The target was Ephrin-B1 from Xenopus laevis, specifically its ephrin receptor-binding domain.

Target sequence: KNLEPVTWNSQNPRFISGKGLVLYPEIGDRLDIICPKGDSSQPYEYYKLYMVRRDQLEACSTVIDPNVLVTCNQPGKEYRFTIKFQEFSPNYMGLEFRRNQDYYITSTSNSTLQGLENREGGVCQTRSMKIIMKV

Starting binder: SEGARLRRLREIRRAKPNLRHAIRIVAQQMIEIRASPDPRNEKGLLKAEQLAKAANKIRRIRARLRELSREEAELQ

Predicted structure:
Amino acid sequence: KNLEPVTWNSQNPRFISGKGLVLYPEIGDRLDIICPKGDSSQPYEYYKLYMVRRDQLEACSTVIDPNVLVTCNQPGKEYRFTIKFQEFSPNYMGLEFRRNQDYYITSTSNSTLQGLENREGGVCQTRSMKIIMKV
Amino acid sequence: SEGARLRRLREIRRAKPNLRHAIRIVAQQMIEIRASPDPRNEKGLLKAEQLAKAANKIRRIRARLRELSREEAELQ
């Protein structure tokens, strides 16, 4: 099943202040995370997205054990990163999910190119741009 | 039950070689990442980030192998 895609930008109202975005995927589901392209009315937002542990999410820090999923750094191009909620992948880039476990995605970037590589704070802290996936 | 125990043992014994093979696959992917002339892959990740992901995959596979070995010992 295809879950509703998540557009990763600061204007997305699905990111609830203090809570983030909570999803309930099932094994076999798919989720697209979208780096939207910039246009003349909205400047491109730069992000590095991480799969994180709960403690990293709560601290909004990826200094220790960073696990990068995708980098939004191409202003003229929309990019879709597809997560398959599968239990096994033989590809080093492939994610694996177990039933009855929670998984987390966030960014410590601040939307600017200068802050792309930030490892603390960022939109995780200032905009609650967090995805909680309860599998 | 005895039947369930034996089925699980067979599953574990089949799974362990497959997981060891997966380690070899990921190790080969690391060789290819190091050999590539590109500093970034098609998703924009630096070589160091790619290698960290591959190393983490191997660690997870090894942890799964340890779990299966413990379960095998309990069932034998």
């Amino acid at each position: 099943k295809n879950l509703e895609p998540v557009t990763w930008n600061s204007q997305n109202p699905r990111f609830i202040s203090g809570k983030g975005l909570v999803l309930y995927p099932e094994i076999g589901d798919r989720l697209d995370i979208i780096c939207p392209k910039g246009d003349s009315s909205q400047p491109y937002e730069y992000y590095k997205l991480y799969m994180v542990r709960r403690d990293q999410l709560e601290a909004c820090s990826t200094v220790i054990d960073p696990n990068v999923l995708v980098t939004c750094n191409q202003p003229g191009k929309e990019y879709r990163f597809t997560i398959k909620f599968q239990e096994f992948s033989p590809n080093y880039m492939g994610l694996e999910f177990r039933r009855n476990q929670d998984y987390y995605i966030t960014s410590t970037s601040n939307s600017t190119l200068q802050g792309l590589e930030n490892r603390e704070g960022g939109v995780c802290q200032t905009r609650s741009m967090k995805i909680i996936m309860k599998v | 039950s005895e039947g369930a125990r034996l089925r699980r043992l067979r599953e574990i014994r089949r799974a362990k070689p497959n997981l060891r093979h997966a380690i070899r696959i990921v190790a080969q992917q690391m060789i290819e990442i190091r050999a590539s002339p590109d500093p970034r892959n098609e998703k924009g990740l630096l070589k160091a980030e790619q290698l960290a992901k591959a190393a983490n995959k191997i660690r997870r596979i090894r942890a799964r192998l340890r779990e299966l070995s413990r379960e095998e010992a309990e069932l034998q």

All structures and binding outcomes here were predicted, and none was measured.

The first step, His21Tyr + Ile61Val, was predicted to bind about as well as the starting binder, which remained the parent sequence. Neither His21 in helix 1 nor Ile61 in helix 2 had touched the target consistently, and the variant could not be placed reliably enough to read its contacts.

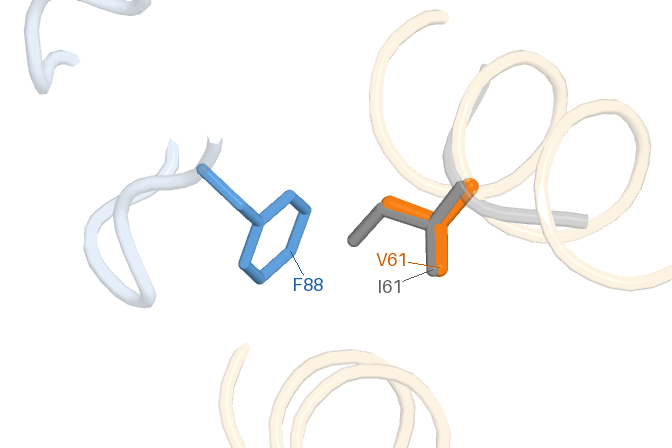
Ile61Val near target Phe88, with the old binder laid onto the new pose, the old side chain gray, the new one orange and the target blue. Throughout, dashed lines are the polar contacts of just the one model drawn; the text follows the consensus of the predictions, so the two can differ.

Ile31Val + Glu49Gln also left predicted binding about unchanged and was dropped. Ile31 in helix 1 had no steady partner, while Glu49 in helix 2 had formed a salt bridge with target Lys48. A neutral glutamine cannot keep that charge pairing, but the pose was too uncertain to show what it did instead.

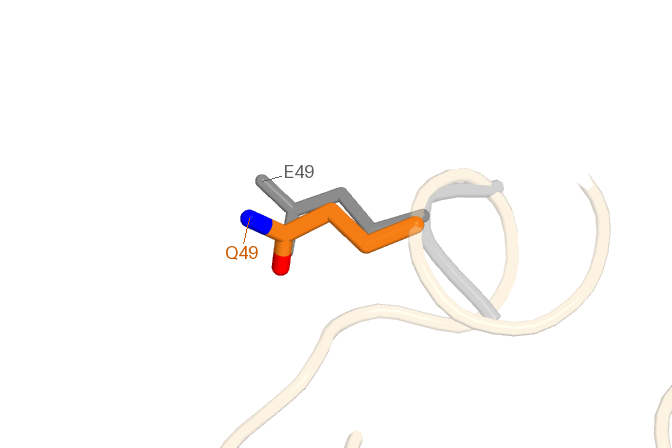
Glu49Gln in overlaid binders, with no target residue close enough to draw.

Lys43Tyr + Lys53Ile was predicted to bind better and became the parent sequence. In the binder's loop, Lys43 had rested against target Tyr79 and Phe81; the tyrosine lay against Val70, Phe81 and Met93, with a backbone-to-backbone hydrogen bond to Thr71. In helix 2, position 53 gave up hydrogen bonds to target Asn67 and the Val68 backbone, kept Met93 and added packing against Tyr92. Replacing charges with largely nonpolar surface probably suited these hydrophobic partners, though neither mutation could be credited alone.

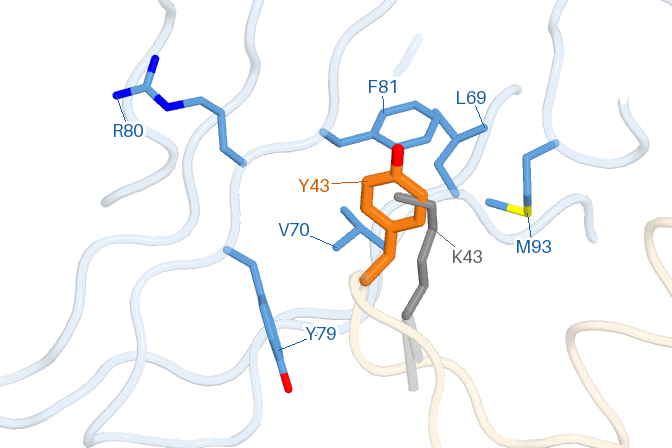
Lys43Tyr among target Val70, Tyr79, Phe81 and Met93.

Ala27Ser + Ala35Asn was predicted to bind worse and was discarded. Neither helix 1 position engaged the target before or after, yet the pose shifted and binder Tyr43 lost target Val70, Thr71 and Phe81. Serine and asparagine favor helices less than alanine does, so the effect may have been indirect.

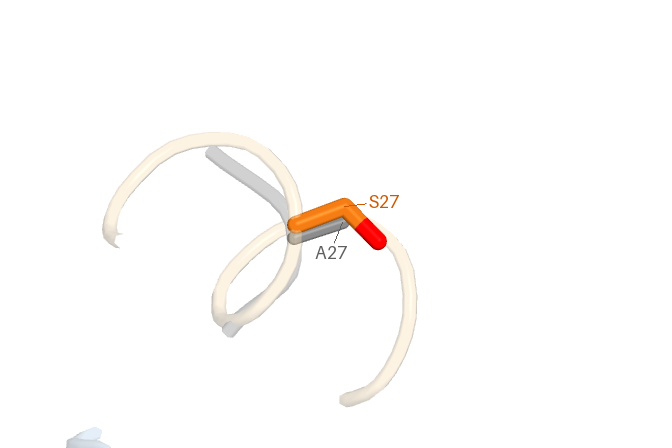
Ala27Ser in overlaid binders, with no target residue within drawing range.

With Gln29Leu + Tyr43Met, the design was predicted to bind far worse, and no reliable pose emerged. Gln29 in helix 1 had packed against target Tyr92 and hydrogen-bonded to its backbone, a bond that a leucine side chain cannot make. That loss was a plausible cause, although the binder's loop lost its aromatic ring too.

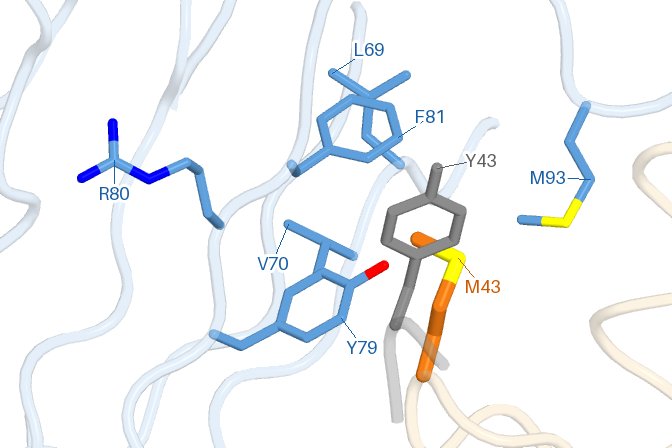
Tyr43Met beside target Val70, Phe81 and Met93.

Ile25Val + Ile33Ser was likewise predicted to bind far worse than the parent sequence. These helix 1 isoleucines had covered target Pro90 and Tyr92, respectively. Both replacements removed hydrophobic surface, serine more drastically, which may explain why the variant had no dependable placement.

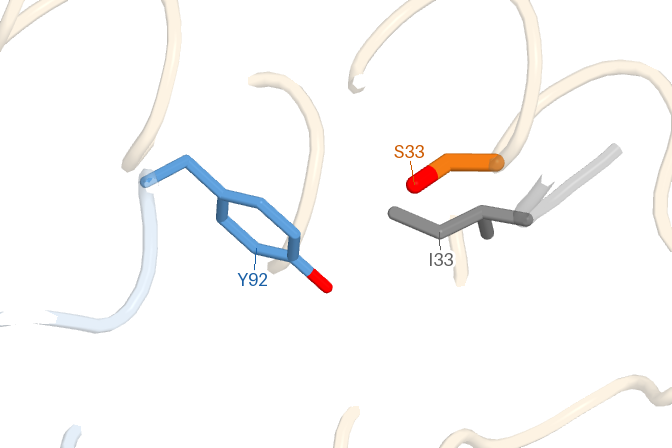
Ile33Ser next to target Tyr92.

Ile25Trp + Glu49Tyr made little difference to predicted binding and was not kept. Tryptophan lay on target Pro90 as isoleucine had. Tyr49 found no steady partner, giving up both the salt bridge to target Lys48 and an unfavorable approach to Glu117. The pose shifted, with binder Val26 and Gln29 gaining contacts to target Pro90 while Tyr43 lost Val70 and Thr71, so gains and losses may have cancelled.

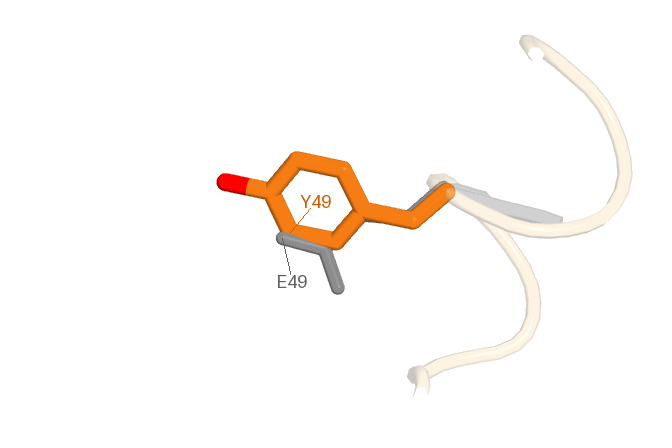
Glu49Tyr in overlaid binders, with no target residue near enough to show.

The variant Ile33Tyr + Lys57Asn was predicted to bind far worse and had no trustworthy pose. From helix 2, Lys57 had hydrogen-bonded to the backbone of target Ser89, Asn91 and Gly94 and formed a salt bridge with Glu96. Asparagine lacks both the reach and the charge, while tyrosine at binder position 33 may have crowded target Tyr92.

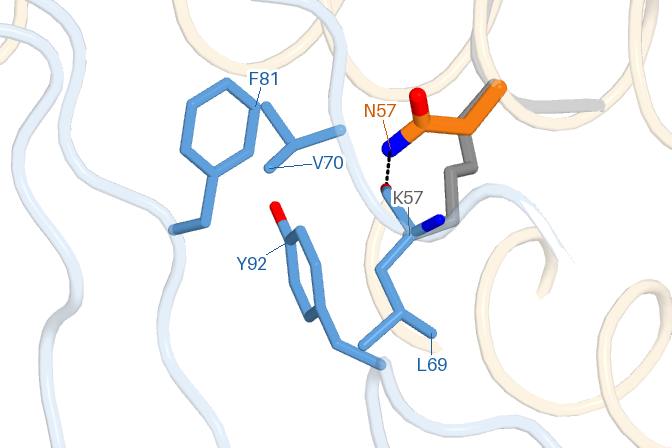
Lys57Asn in overlaid binders, with target Leu69, Val70, Phe81 and Tyr92.

Asn41Ile + Gln50Met was predicted to bind about the same, so the parent sequence stood. Asn41 in the binder's loop and Gln50 in helix 2 both lost hydrogen bonds to target Tyr92. Ile41 made no steady contact, but Met50 still packed against that tyrosine, joined by binder Val26 and Lys57. Packing around the ring could apparently stand in for those bonds.

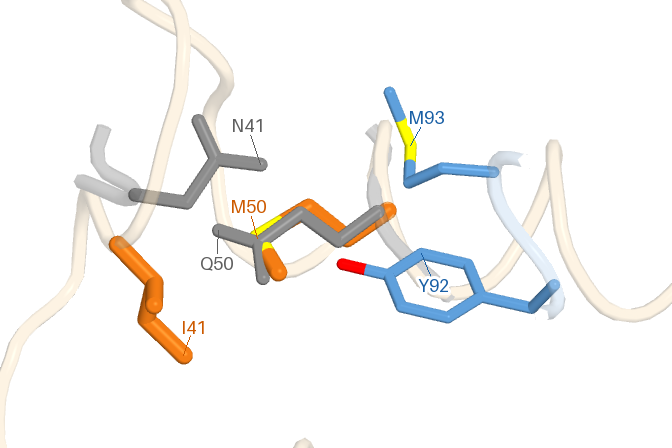
Asn41Ile + Gln50Met with target Tyr92 and Met93.

For Gly44Tyr + Leu45Ile, both in the binder's loop, predicted binding was again similar, and the pair was set aside. Glycine had only grazed the target, whereas Tyr44 packed against Gln74 and Tyr79 and hydrogen-bonded to Tyr79 and, through its backbone, Thr71. Ile45 kept target Val68, Leu69 and Met93 but lost Val70. The added contacts brought no evident net benefit.

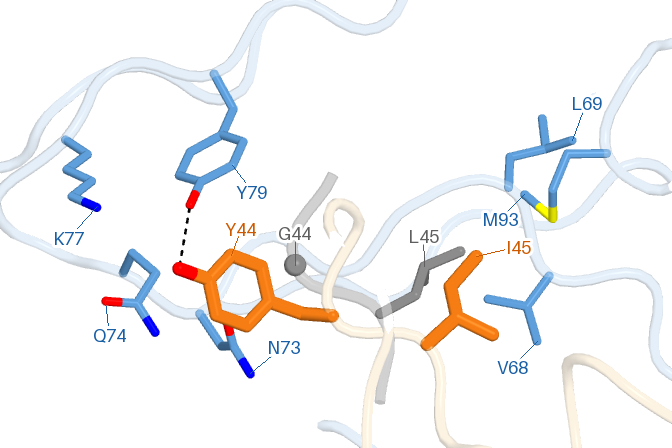
Gly44Tyr + Leu45Ile with target Val68, Leu69, Gln74, Tyr79 and Met93.

Ile53Leu + Lys57Tyr was predicted to bind far worse, and its placement was uncertain. Leucine kept the hydrophobic character that Ile53 had offered target Tyr92 and Met93, though with different branching. The likelier problem was exchanging lysine for a bulky neutral ring, poorly suited to reproducing its bonds to the target backbone and Glu96.

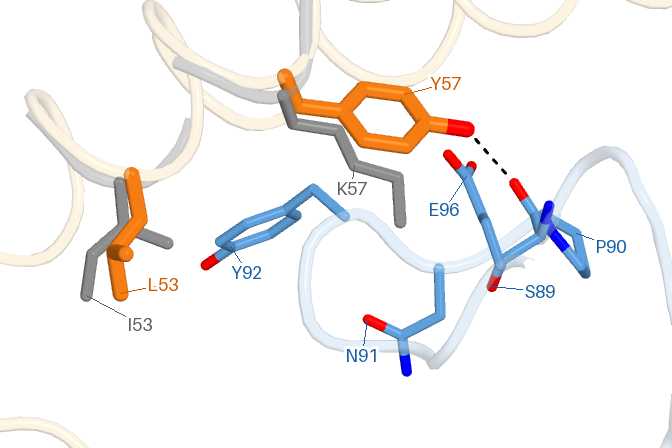
Ile53Leu + Lys57Tyr in overlaid binders, with target Ser89 through Tyr92 and Glu96.

Ile33Trp + Tyr43Ile, too, was predicted to bind far worse, leaving no interpretable pose. Tryptophan may have been too large for the place Ile33 occupied against target Tyr92, while Ile43 removed the ring that had met target Val70, Phe81 and Met93. Small and large replacements of Ile33 had now fared badly, though always alongside another mutation.

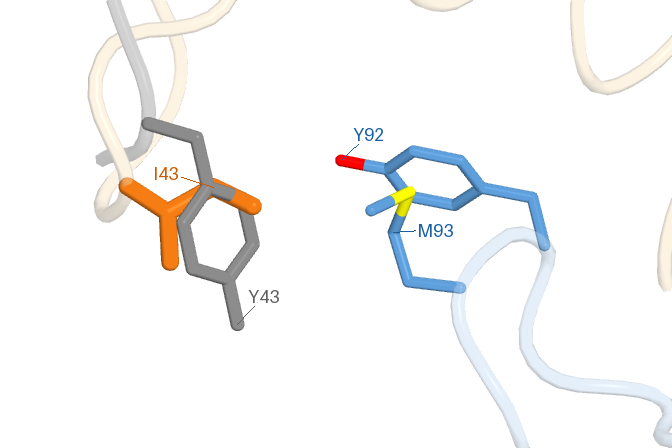
Tyr43Ile in overlaid binders, with target Tyr92 and Met93.

Ala22Val + Ile61Val was predicted to bind slightly better and became the parent sequence. In a shifted pose, position 22 in helix 1 moved from target Phe88 to Pro90, and Val61 reached Phe88. Binder Arg60 gained a salt bridge to target Glu96, while Tyr43 let go of Val70, Thr71 and Phe81. Ile61Val had brought no gain in the first step, so the benefit may have depended on Val22 or the changed background.

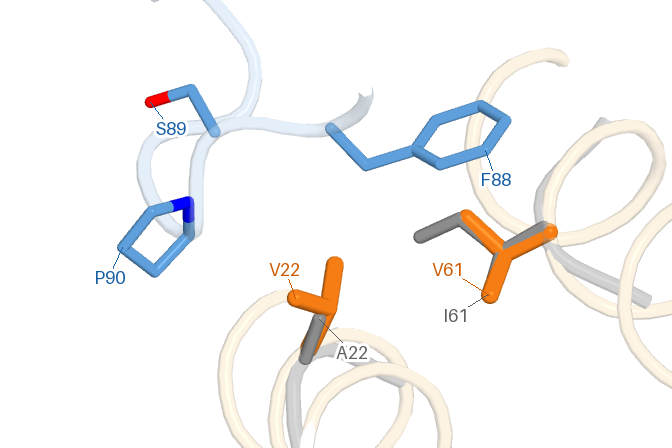
Ala22Val + Ile61Val in overlaid binders, with target Phe88, Ser89 and Pro90.

The next step, Ile25Ser + Tyr43Lys, was predicted to bind better and was carried forward. Ser25 still touched target Pro90 and added a hydrogen bond to its backbone, while the restored Lys43 packed against target Met93 as tyrosine had. Binder Val22, Val26 and Gln29 gained packing against target Ser89, Tyr92 and Asn91, respectively. The small serine may have let helix 1 settle closer, but its contribution was not isolated.

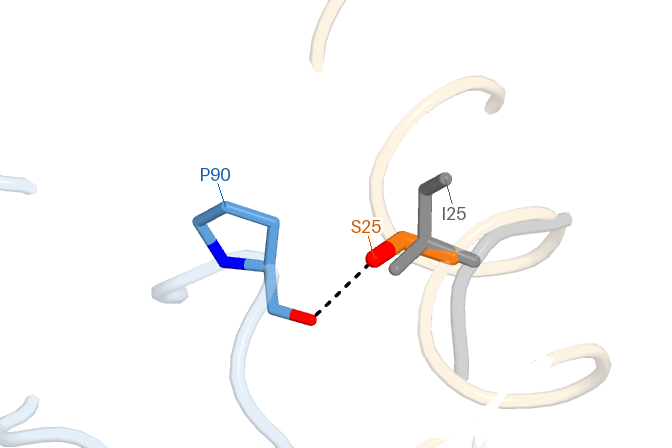
Ile25Ser beside target Pro90.

Val22Trp + Val61Met was predicted to bind worse than this new parent sequence. Both larger side chains still reached target Phe88, and Trp22 kept Pro90 but lost Ser89. Binder Ser25, Val26 and Lys57 lost their packing against target Pro90, Tyr92 and Phe88, respectively. Despite some new contacts, the extra bulk seemed to disturb the neighbors' fit.

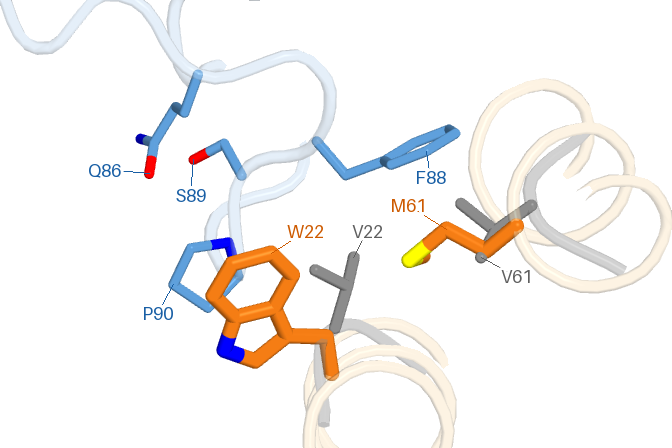
Val22Trp + Val61Met with target Gln86, Phe88, Ser89 and Pro90.

With Gln50Asn + Ala54Leu, the binder was predicted to bind far worse and could not be positioned with confidence. Both helix 2 residues had lain against target Tyr92. Since methionine had been tolerated at position 50, the likelier cause was leucine intruding on the space alanine left for the ring, although the shorter asparagine may also have lost contact.

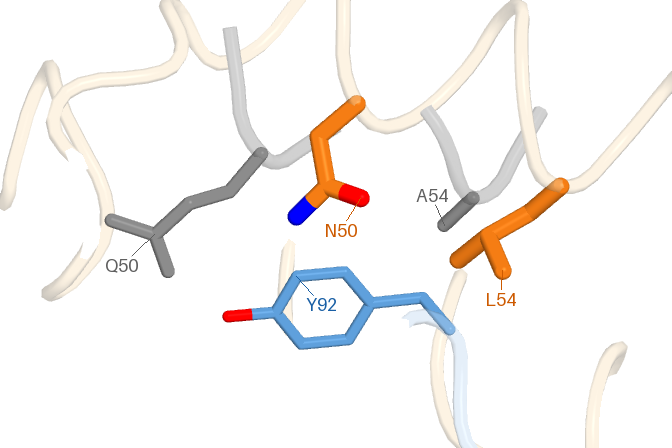
Gln50Asn + Ala54Leu around target Tyr92.

Ser25Met + Lys57His was predicted to bind about as well as the parent sequence and was not adopted. Met25 kept the packing against target Pro90 without serine's hydrogen bond, so that bond appeared dispensable. His57 retained target Tyr92 and the Ser89 backbone bond, and met Glu96 with a hydrogen bond in place of the salt bridge. Preserving part of lysine's polar network may explain why histidine was tolerated.

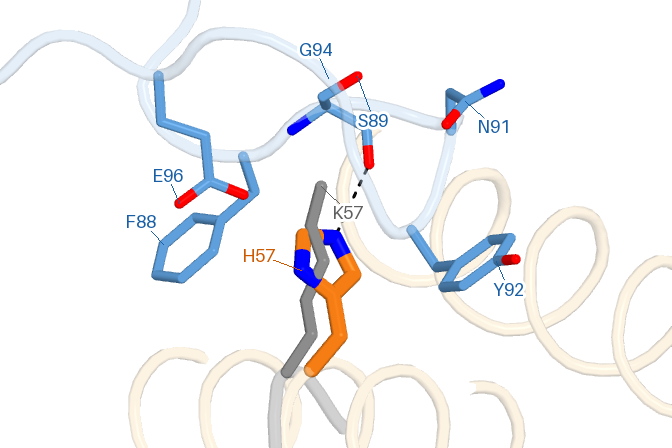
Lys57His among target Phe88, Ser89, Asn91, Tyr92 and Glu96.

Leu19Ile + Ile53Met was predicted to bind worse. Leu19 in helix 1 had rested on target Phe88, which isoleucine no longer held, while Met53 stayed against Tyr92. Binder Lys57 also lost target Phe88, Leu45 lost Met93, and Ser25 lost its bond to Pro90. These conservative exchanges seemed to loosen the wider interface.

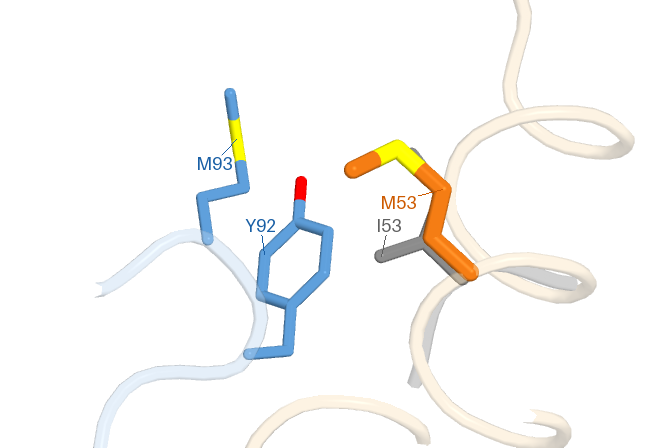
Ile53Met near target Tyr92 and Met93.

The best design overall came from the Ile25Ser + Tyr43Lys step. With position 43 back to lysine, it differed from the start by Ala22Val + Ile25Ser + Lys53Ile + Ile61Val. It was predicted to bind far better than the starting binder, with moderate confidence in the modelled interface.

Final binder: SEGARLRRLREIRRAKPNLRHVIRSVAQQMIEIRASPDPRNEKGLLKAEQLAIAANKIRRVRARLRELSREEAELQ

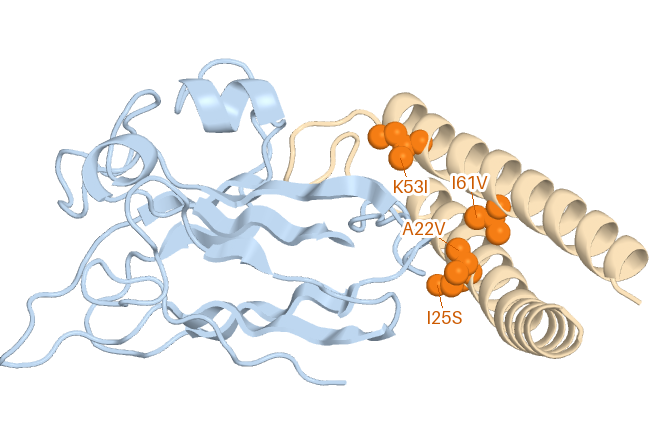
The whole final complex, with the target pale blue, the binder pale orange and side chains that differ from the start as orange spheres.

The predictions favored a binder whose two helices gripped the target loop from Glu87 to Arg98. Target Tyr92 was surrounded by binder Val26, Gln29, Ile33, Gln50, Ile53 and Ala54, with apparent preferences for isoleucine at 33 and 53, a small residue at 54 and a backbone-bonding glutamine at 29. Target Phe88 was best matched by modest aliphatic side chains, binder Leu19, Val22 and Val61. Position 57 favored a donor able to reach both the target backbone and Glu96, either lysine or histidine, while binder Arg60 and Arg64 paired with target Glu96 and Glu87.

Binder positions 25, 44 and 49 were more permissive, and 50 accepted methionine. Because mutations came in pairs, each preference remained an inference, but the predictions argued against extra bulk at 22, 54 and 61, serine or aromatics at 33, and giving up the polar contacts at 29 and 57.